Biochemist: How does a very acidic minibinder grip a surface that mixes aromatic rings with both positive and negative charges? Our target is a DUF4065 domain-containing protein.

Target: MHPSLQIANEIIQRGAAKNPPRYYTPMQLLKLVYLCHGWMLGLYSRPLIQEPVQAWKYGPVIPELYQSLKVYRDAPVPCILPVHQPVEPLDVYESTMVDQVMQMYGERSGIALSQITHAPNTPWSRTFRGDTLGSVIPNELIMDHYQQLYRERTAHAAATS

Starting binder: DEDDEEFDEEDFDRQLEREYRRFFRRAGLSEEEIDEIFDDLENSGNYKRLYEELQKHKDFLDQ

Co-folded model of the target and the binder:
Amino acid sequence: MHPSLQIANEIIQRGAAKNPPRYYTPMQLLKLVYLCHGWMLGLYSRPLIQEPVQAWKYGPVIPELYQSLKVYRDAPVPCILPVHQPVEPLDVYESTMVDQVMQMYGERSGIALSQITHAPNTPWSRTFRGDTLGSVIPNELIMDHYQQLYRERTAHAAATS
Amino acid sequence: DEDDEEFDEEDFDRQLEREYRRFFRRAGLSEEEIDEIFDDLENSGNYKRLYEELQKHKDFLDQ
């Protein structure tokens, strides 16, 4: 498992290396990191990030990651941010997952990503209580959802890893 | 230039609601229609209406 900011830094670095370079807003990064975590759980039954995911009003949020990114508000984040703990390199499954999520979702707007993760019948919708702040979304719900998406996707003979 | 030190969830929600409202204006909804969507969400938790309205206008989602 990794700090969520380490995963965001992987996305920032790989986006900046594109031709033309691609940069992401805090909302895009929050959702892309969540999607990396969800697909790791769905495909490999492995958590990617060490922090809990919470159900906020407009979708799943990793609060510690938001705290690091909020200074940028709605502007693209221009460079990687310091991770104030020792980190382990991503393994090949984790690194490939970052690339796959960026390929599938990296051109989507923050609103589009919010819609995907704020939808009915998602881990968010099963957890969110309008009268309670910051309920934790259990990794088990996230895993079940992305396992189901994976099964549907492999039934269409479209497999990615 | 000073960072907002208020509750992070409220700040995130306000920013995101502003972005949703901009989206719906671009999609041609009236202010009354937009207000109804967010009033439903606030008063009854009707996030499905928000989801359905976004789906009606999905051509604008990535603009």
């Amino acid at each position: 498992m990794h700090p969520s900011l380490q995963i965001a830094n992987e996305i920032i670095q790989r986006g900046a290396a594109k031709n033309p370079p691609r940069y992401y807003t805090p909302m895009q990064l929050l959702k892309l990191v969540y999607l990396c975590h969800g697909w790791m759980l769905g495909l490999y039954s492995r958590p990617l990030i060490q922090e809990p995911v919470q159900a906020w009003k407009y979708g799943p949020v990793i609060p510690e990651l938001y705290q690091s990114l909020k200074v940028y508000r709605d502007a693209p984040v221009p460079c990687i941010l310091p991770v104030h703990q020792p980190v382990e390199p991503l393994d090949v499954y984790e690194s490939t997952m970052v690339d796959q999520v960026m390929q599938m979702y990296g051109e989507r707007s923050g609103i589009a990503l919010s819609q995907i993760t704020h939808a009915p019948n998602t881990p968010w919708s099963r957890t969110f209580r309008g009268d309670t702040l910051g309920s934790v979304i259990p990794n088990e719900l996230i895993m079940d959802h992305y396992q189901q998406l994976y099964r549907e996707r492999t039934a269409h003979a479209a497999a990615t890893s | 230039d000073e960072d907002d030190e208020e509750f992070d969830e409220e700040d995130f929600d306000r920013q995101l609601e502003r972005e949703y409202r901009r989206f719906f204006r671009r999609a041609g909804l009236s202010e009354e229609e937009i207000d109804e969507i967010f009033d439903d969400l606030e008063n009854s938790g009707n996030y499905k209406r928000l989801y359905e309205e976004l789906q009606k206008h999905k051509d604008f989602l990535d603009q």

Structural biologist: The structures and outcomes here are a model's predictions, plausible but unconfirmed by experiment. The binder makes contact mainly through helices 1 and 3.

Biochemist: Trial 1 makes D4R, E9F and Q15F in helix 1. What do the old residues touch?

Structural biologist: D4 grazes target K70, E9 lies against target W56, and Q15 hydrogen-bonds to the backbone of target R73. The variant ranks lower than the start. The new rings reach target L133, M27 and D74, but perhaps cannot repay the lost hydrogen bond.

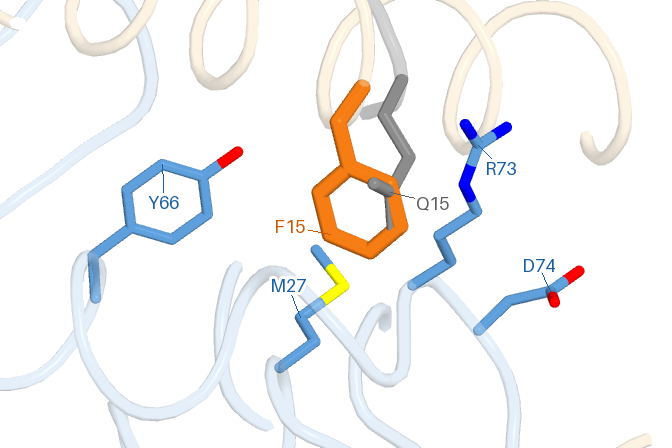
Q15F, with the old side chain gray, the new one orange, and target M27, Y66, R73 and D74 blue. Only one of the repeated predictions is pictured each time, with dashes for its possible hydrogen bonds; the discussion ignores those that don't recur across predictions.

Biochemist: What about D4T, D8S and, in helix 3, Y51S?

Structural biologist: Besides D4's light touch, D8 forms a salt bridge with target K70, while Y51 covers target Q115, A119 and P120. This scores below the start. S8 trades the bridge for a hydrogen bond to target Q67, and S51 keeps only its backbone bond to target Q115. Either loss could matter.

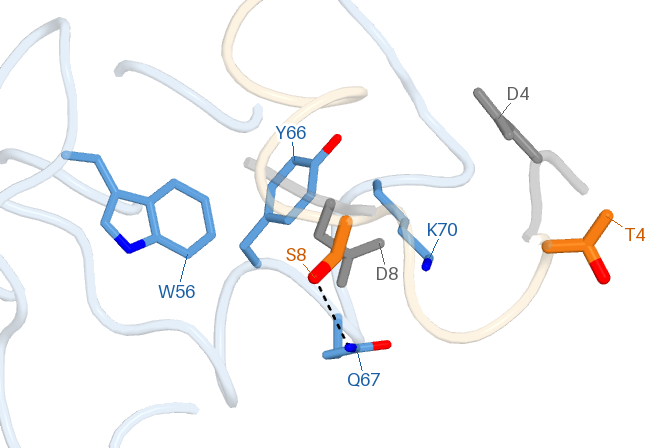
D8S and D4T with target W56, Y66, Q67 and K70.

Biochemist: And Q55R, L61Q and D62L, toward the C-terminus?

Structural biologist: Q55 hydrogen-bonds to target Q115, L61 rests on target A112, and D62 pairs with target R108. The result ranks about level with the start, which remains the incumbent. R55 and Q61 make no lasting contact, and L62 merely leans on target R108. New contacts elsewhere, including binder F23 against target I111, may compensate.

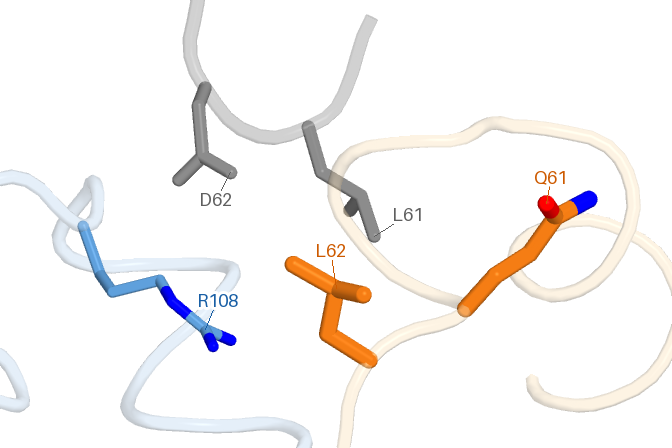
D62L and L61Q near target R108, with the old binder laid onto the new pose.

Biochemist: Trial 4 combines D13A and K48I. How does it fare?

Structural biologist: D13 in helix 1 lies against target K57 and Y58, and K48 in helix 3 brushes target P120. The variant ranks far higher and becomes the incumbent. A13 keeps the Y58 contact, I48 settles onto P120, and binder E9 gains a hydrogen bond to the backbone of target G134. Nonpolar groups probably suit those target rings better than charges, which are costly to strip of water, though neither replacement is tested alone.

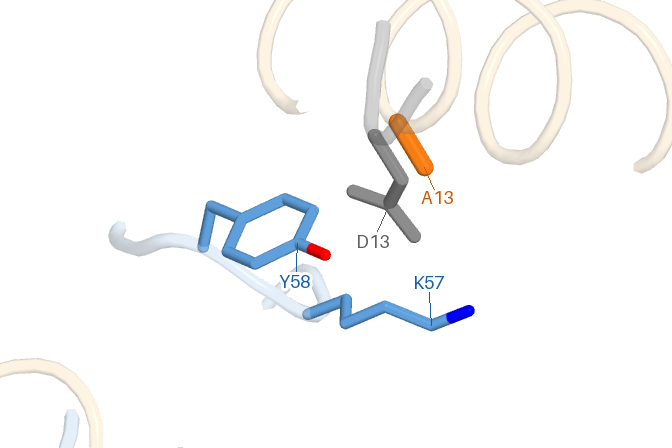
D13A beside target K57 and Y58.

Biochemist: From there, what do E5K, E9F and E19D do?

Structural biologist: E5 skims target Q54, W56 and P63, E9 holds target W56 and G134, and E19 sits near the like charge of target D74. This scores far below the incumbent. No reliable pose emerges, so contacts cannot explain it, although phenylalanine cannot make glutamate's side-chain hydrogen bond.

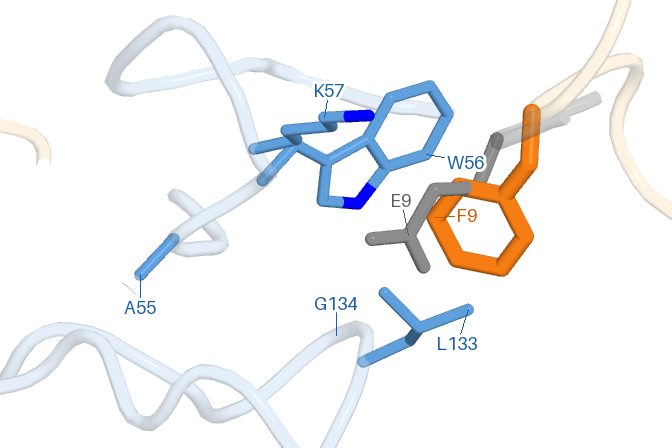
E9F with target W56, K57, L133 and G134.

Biochemist: How about E9Y with L54H?

Structural biologist: E9 has those same partners, and L54 in helix 3 rests against target Q115. We expect a much weaker binder. Y9 hydrogen-bonds to the backbone of target K57 instead of G134. H54 bonds to target Q115, while binder Q55 stops doing so. The new bonds may displace more useful ones.

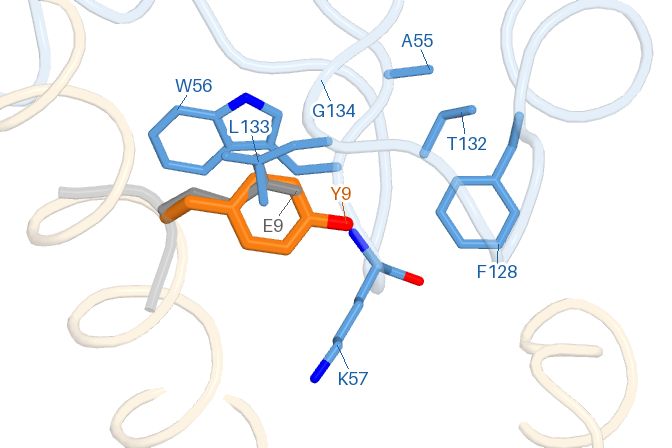
E9Y among target W56, K57, L133 and G134.

Biochemist: Trial 7 replaces two tyrosines, with Y20I and Y51L.

Structural biologist: Y20 in helix 1 touches target Y58 and I111 and hydrogen-bonds to target S114; Y51 spans target Q115, A119 and P120. The pair ranks far lower. I20 loses the hydrogen bond, and L51 exchanges A119 and P120 for target H118. Branched side chains may fill these spaces less well than flat rings.

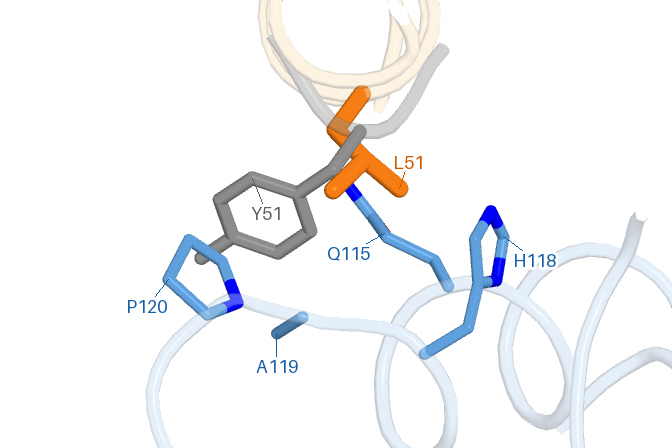
Y51L with target Q115, H118, A119 and P120.

Biochemist: What happens with I48V and D62Q?

Structural biologist: I48 sits on target P120, and D62, in the terminal loop, bonds to target R108 and the S109 backbone. The variant scores below the incumbent. The shorter valine hardly reaches P120, and neutral Q62 disengages. Since D62 is replaced without net cost in trial 3, I tentatively suspect the valine.

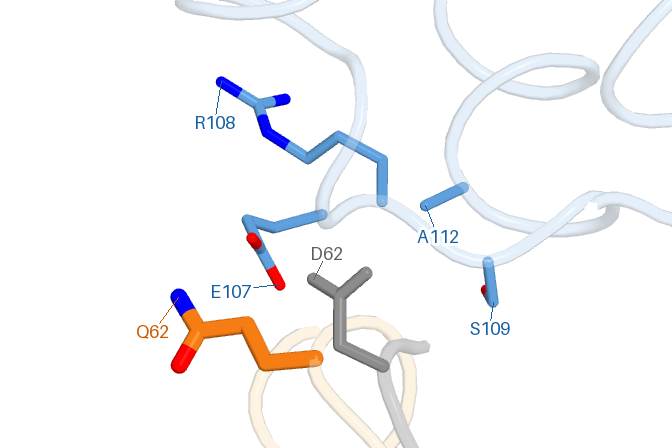
D62Q near target E107, R108, S109 and A112.

Biochemist: And E9K, F38D and I48R together?

Structural biologist: E9 meets target W56 and G134, F38 in helix 2 meets target Y58, and I48 meets target P120. This is expected to be a far weaker binder, and it cannot be placed with confidence. Reversing one charge and putting charges at nonpolar contacts could each contribute.

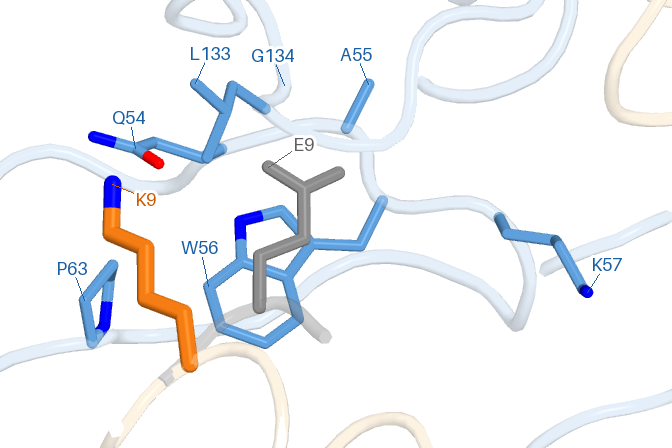
E9K with target W56, K57, L133 and G134.

Biochemist: Trial 10 makes F12Q, E19Q and Y20F, all in helix 1.

Structural biologist: F12 nestles among target L30, W56, V61 and Y66, E19 neighbours target D74, and Y20 bonds to target S114. The variant scores above the incumbent, so all three replacements carry forward. Q12 retains W56 and Y66, bonding to the latter through its backbone. Q19 lies against D74, and F20 contacts target M27, Y58, I111 and S114. Relieved repulsion and snugger ring packing are plausible reasons, but I cannot separate them.

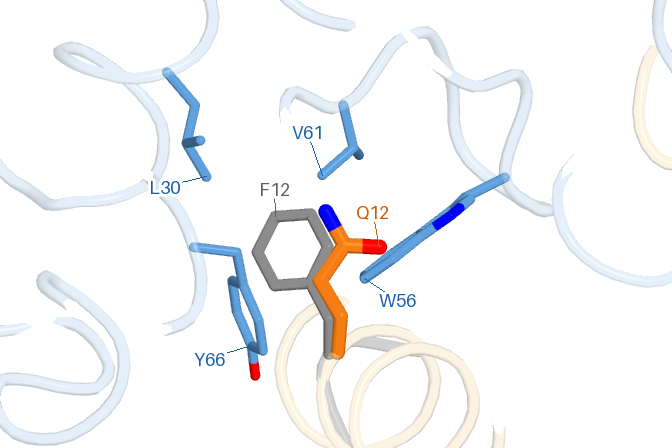
F12Q among target L30, W56, V61 and Y66.

Biochemist: What do E5Y and Q55N do to that design?

Structural biologist: E5 only grazes target Q54, whereas Q55 hydrogen-bonds to target Q115. The design ranks lower. Y5 finds no stable partner, and N55 seems too short to keep the bond. That may be the cost, though trial 3 tolerates losing it in another setting.

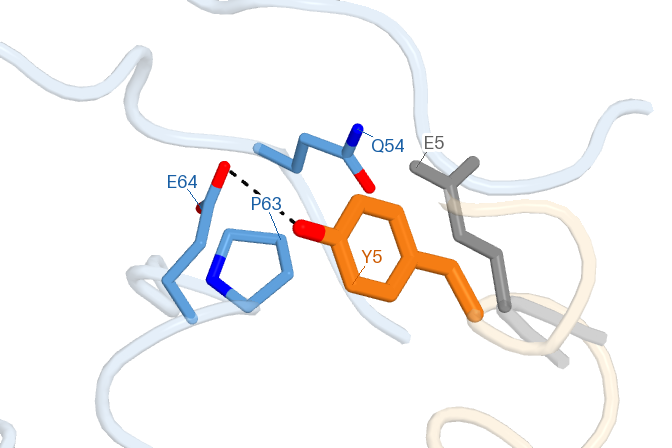
E5Y near target Q54, P63 and E64.

Biochemist: Next come F38A and L61A.

Structural biologist: F38 touches target Y58, and L61 touches target A112 and Q115. The alanines score far below the incumbent. Both lose their packing, although A61 keeps its backbone bond to target S109. Binder A13 and Y47 also leave target Y58, suggesting that the cluster around this ring loosens.

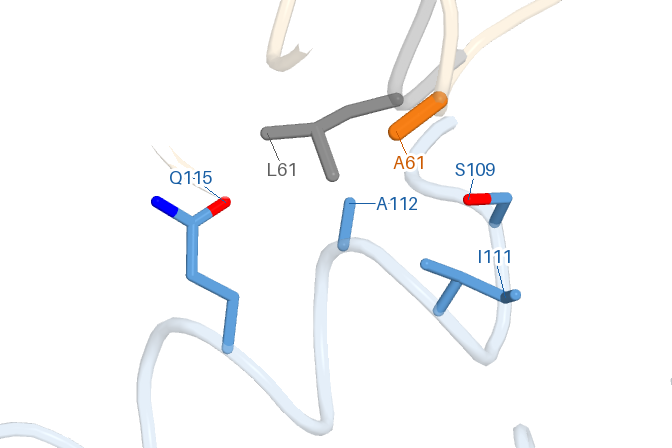
L61A with target S109, I111, A112 and Q115.

Biochemist: What about E9I, Q12M and Y47F?

Structural biologist: E9 bonds to target G134, Q12 to target Y66, and Y47 in helix 3 lies among target K57, Y58, W124 and F128. A much weaker binder is predicted. Both hydrogen bonds disappear, M12 adds target V61, and F47 touches only target W124 and S125. Polar groups may help position these side chains.

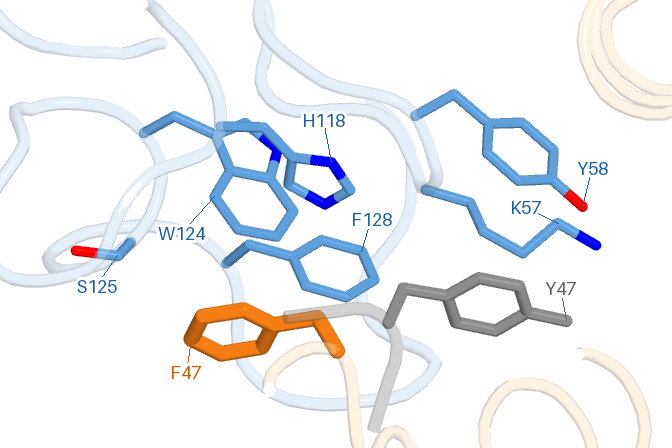
Y47F with target K57, Y58, W124, S125 and F128.

Biochemist: Trial 14 brings D4Y, E5Y and L16D.

Structural biologist: D4 has no steady partner, E5 brushes target Q54, and L16 rests on target M27 and Y58. It scores about the same, and the incumbent stays. The tyrosines hardly engage, while D16 keeps leucine's neighbours. The contacts do not explain why a charge is tolerated there.

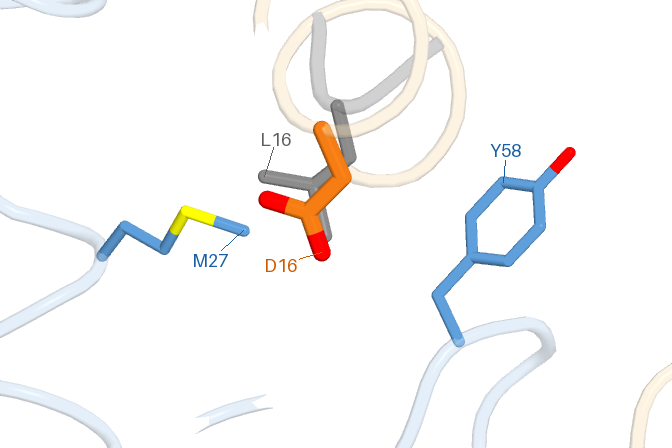
L16D beside target M27 and Y58.

Biochemist: And A13L, F20T and L50T?

Structural biologist: All three old residues touch target Y58, with L50 in helix 3 also reaching target H118. The variant ranks far lower and has no dependable pose. Leucine might crowd position 13, while the small, polar threonines might leave Y58 poorly covered.

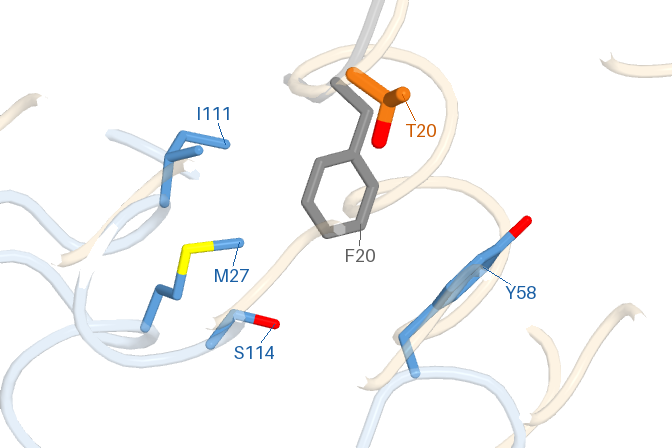
F20T with target M27, Y58, I111 and S114, the variant laid onto the earlier design's pose.

Biochemist: How do E5R, Q12F and Y47E fare?

Structural biologist: E5 skims target Q54, Q12 meets target W56 and Y66, and Y47 spans target K57, Y58, W124 and F128. This scores far below the incumbent. R5 reaches target P63 and F12 regains target L30 and V61, but E47 keeps only W124. Earlier incumbents carry F12, so losing the ring at 47 is the likelier main cause.

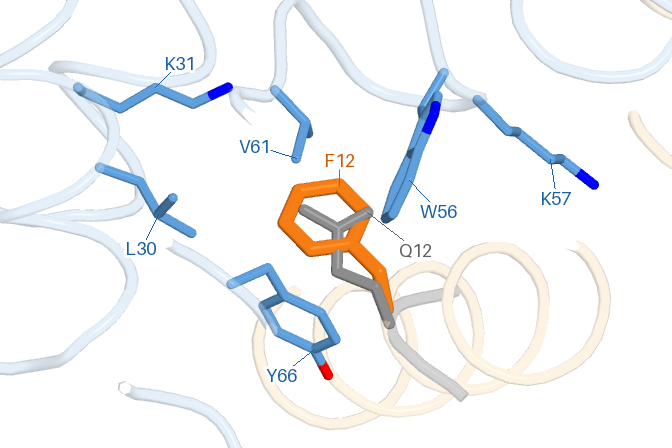
Q12F among target L30, W56, V61 and Y66.

Biochemist: Which design comes out best overall?

Structural biologist: The one from trial 10, carrying F12Q, D13A, E19Q, Y20F and K48I. It ranks far higher than the start, with a confidently predicted interface.

Final binder: DEDDEEFDEEDQARQLERQFRRFFRRAGLSEEEIDEIFDDLENSGNYIRLYEELQKHKDFLDQ

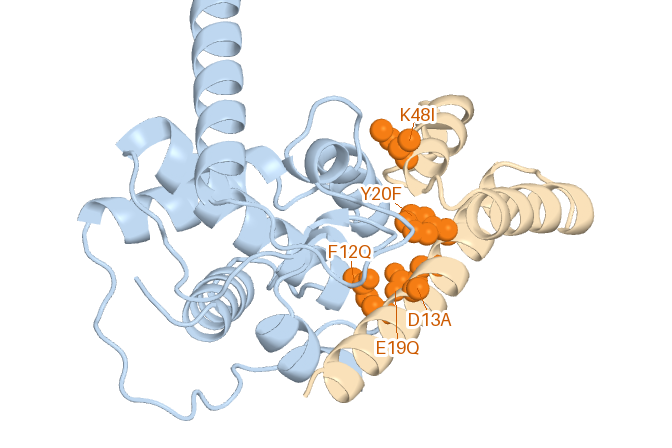
The final complex, with the target pale blue, the binder pale orange and side chains that differ from the start as orange spheres.

Biochemist: So what does this target want?

Structural biologist: Replacements always come in groups here, so individual preferences are inferred. The predictions favor enclosing target Y58 with a small binder residue, A13, and larger hydrophobic ones, F20, F38, Y47 and L50. They favor binder I48 and Y51 against target P120, and leucines at 54 and 61 beside target Q115.

Among polar contacts, they favor binder E9 toward the backbone of target G134, neutral Q19 beside target D74, Q12 at target Y66 and, less certainly, Q55 at target Q115 and D62 at target R108. They disfavor designs that replace binder E9, remove the rings at 20, 38, 47 or 51, or put a shorter or charged side chain at 48.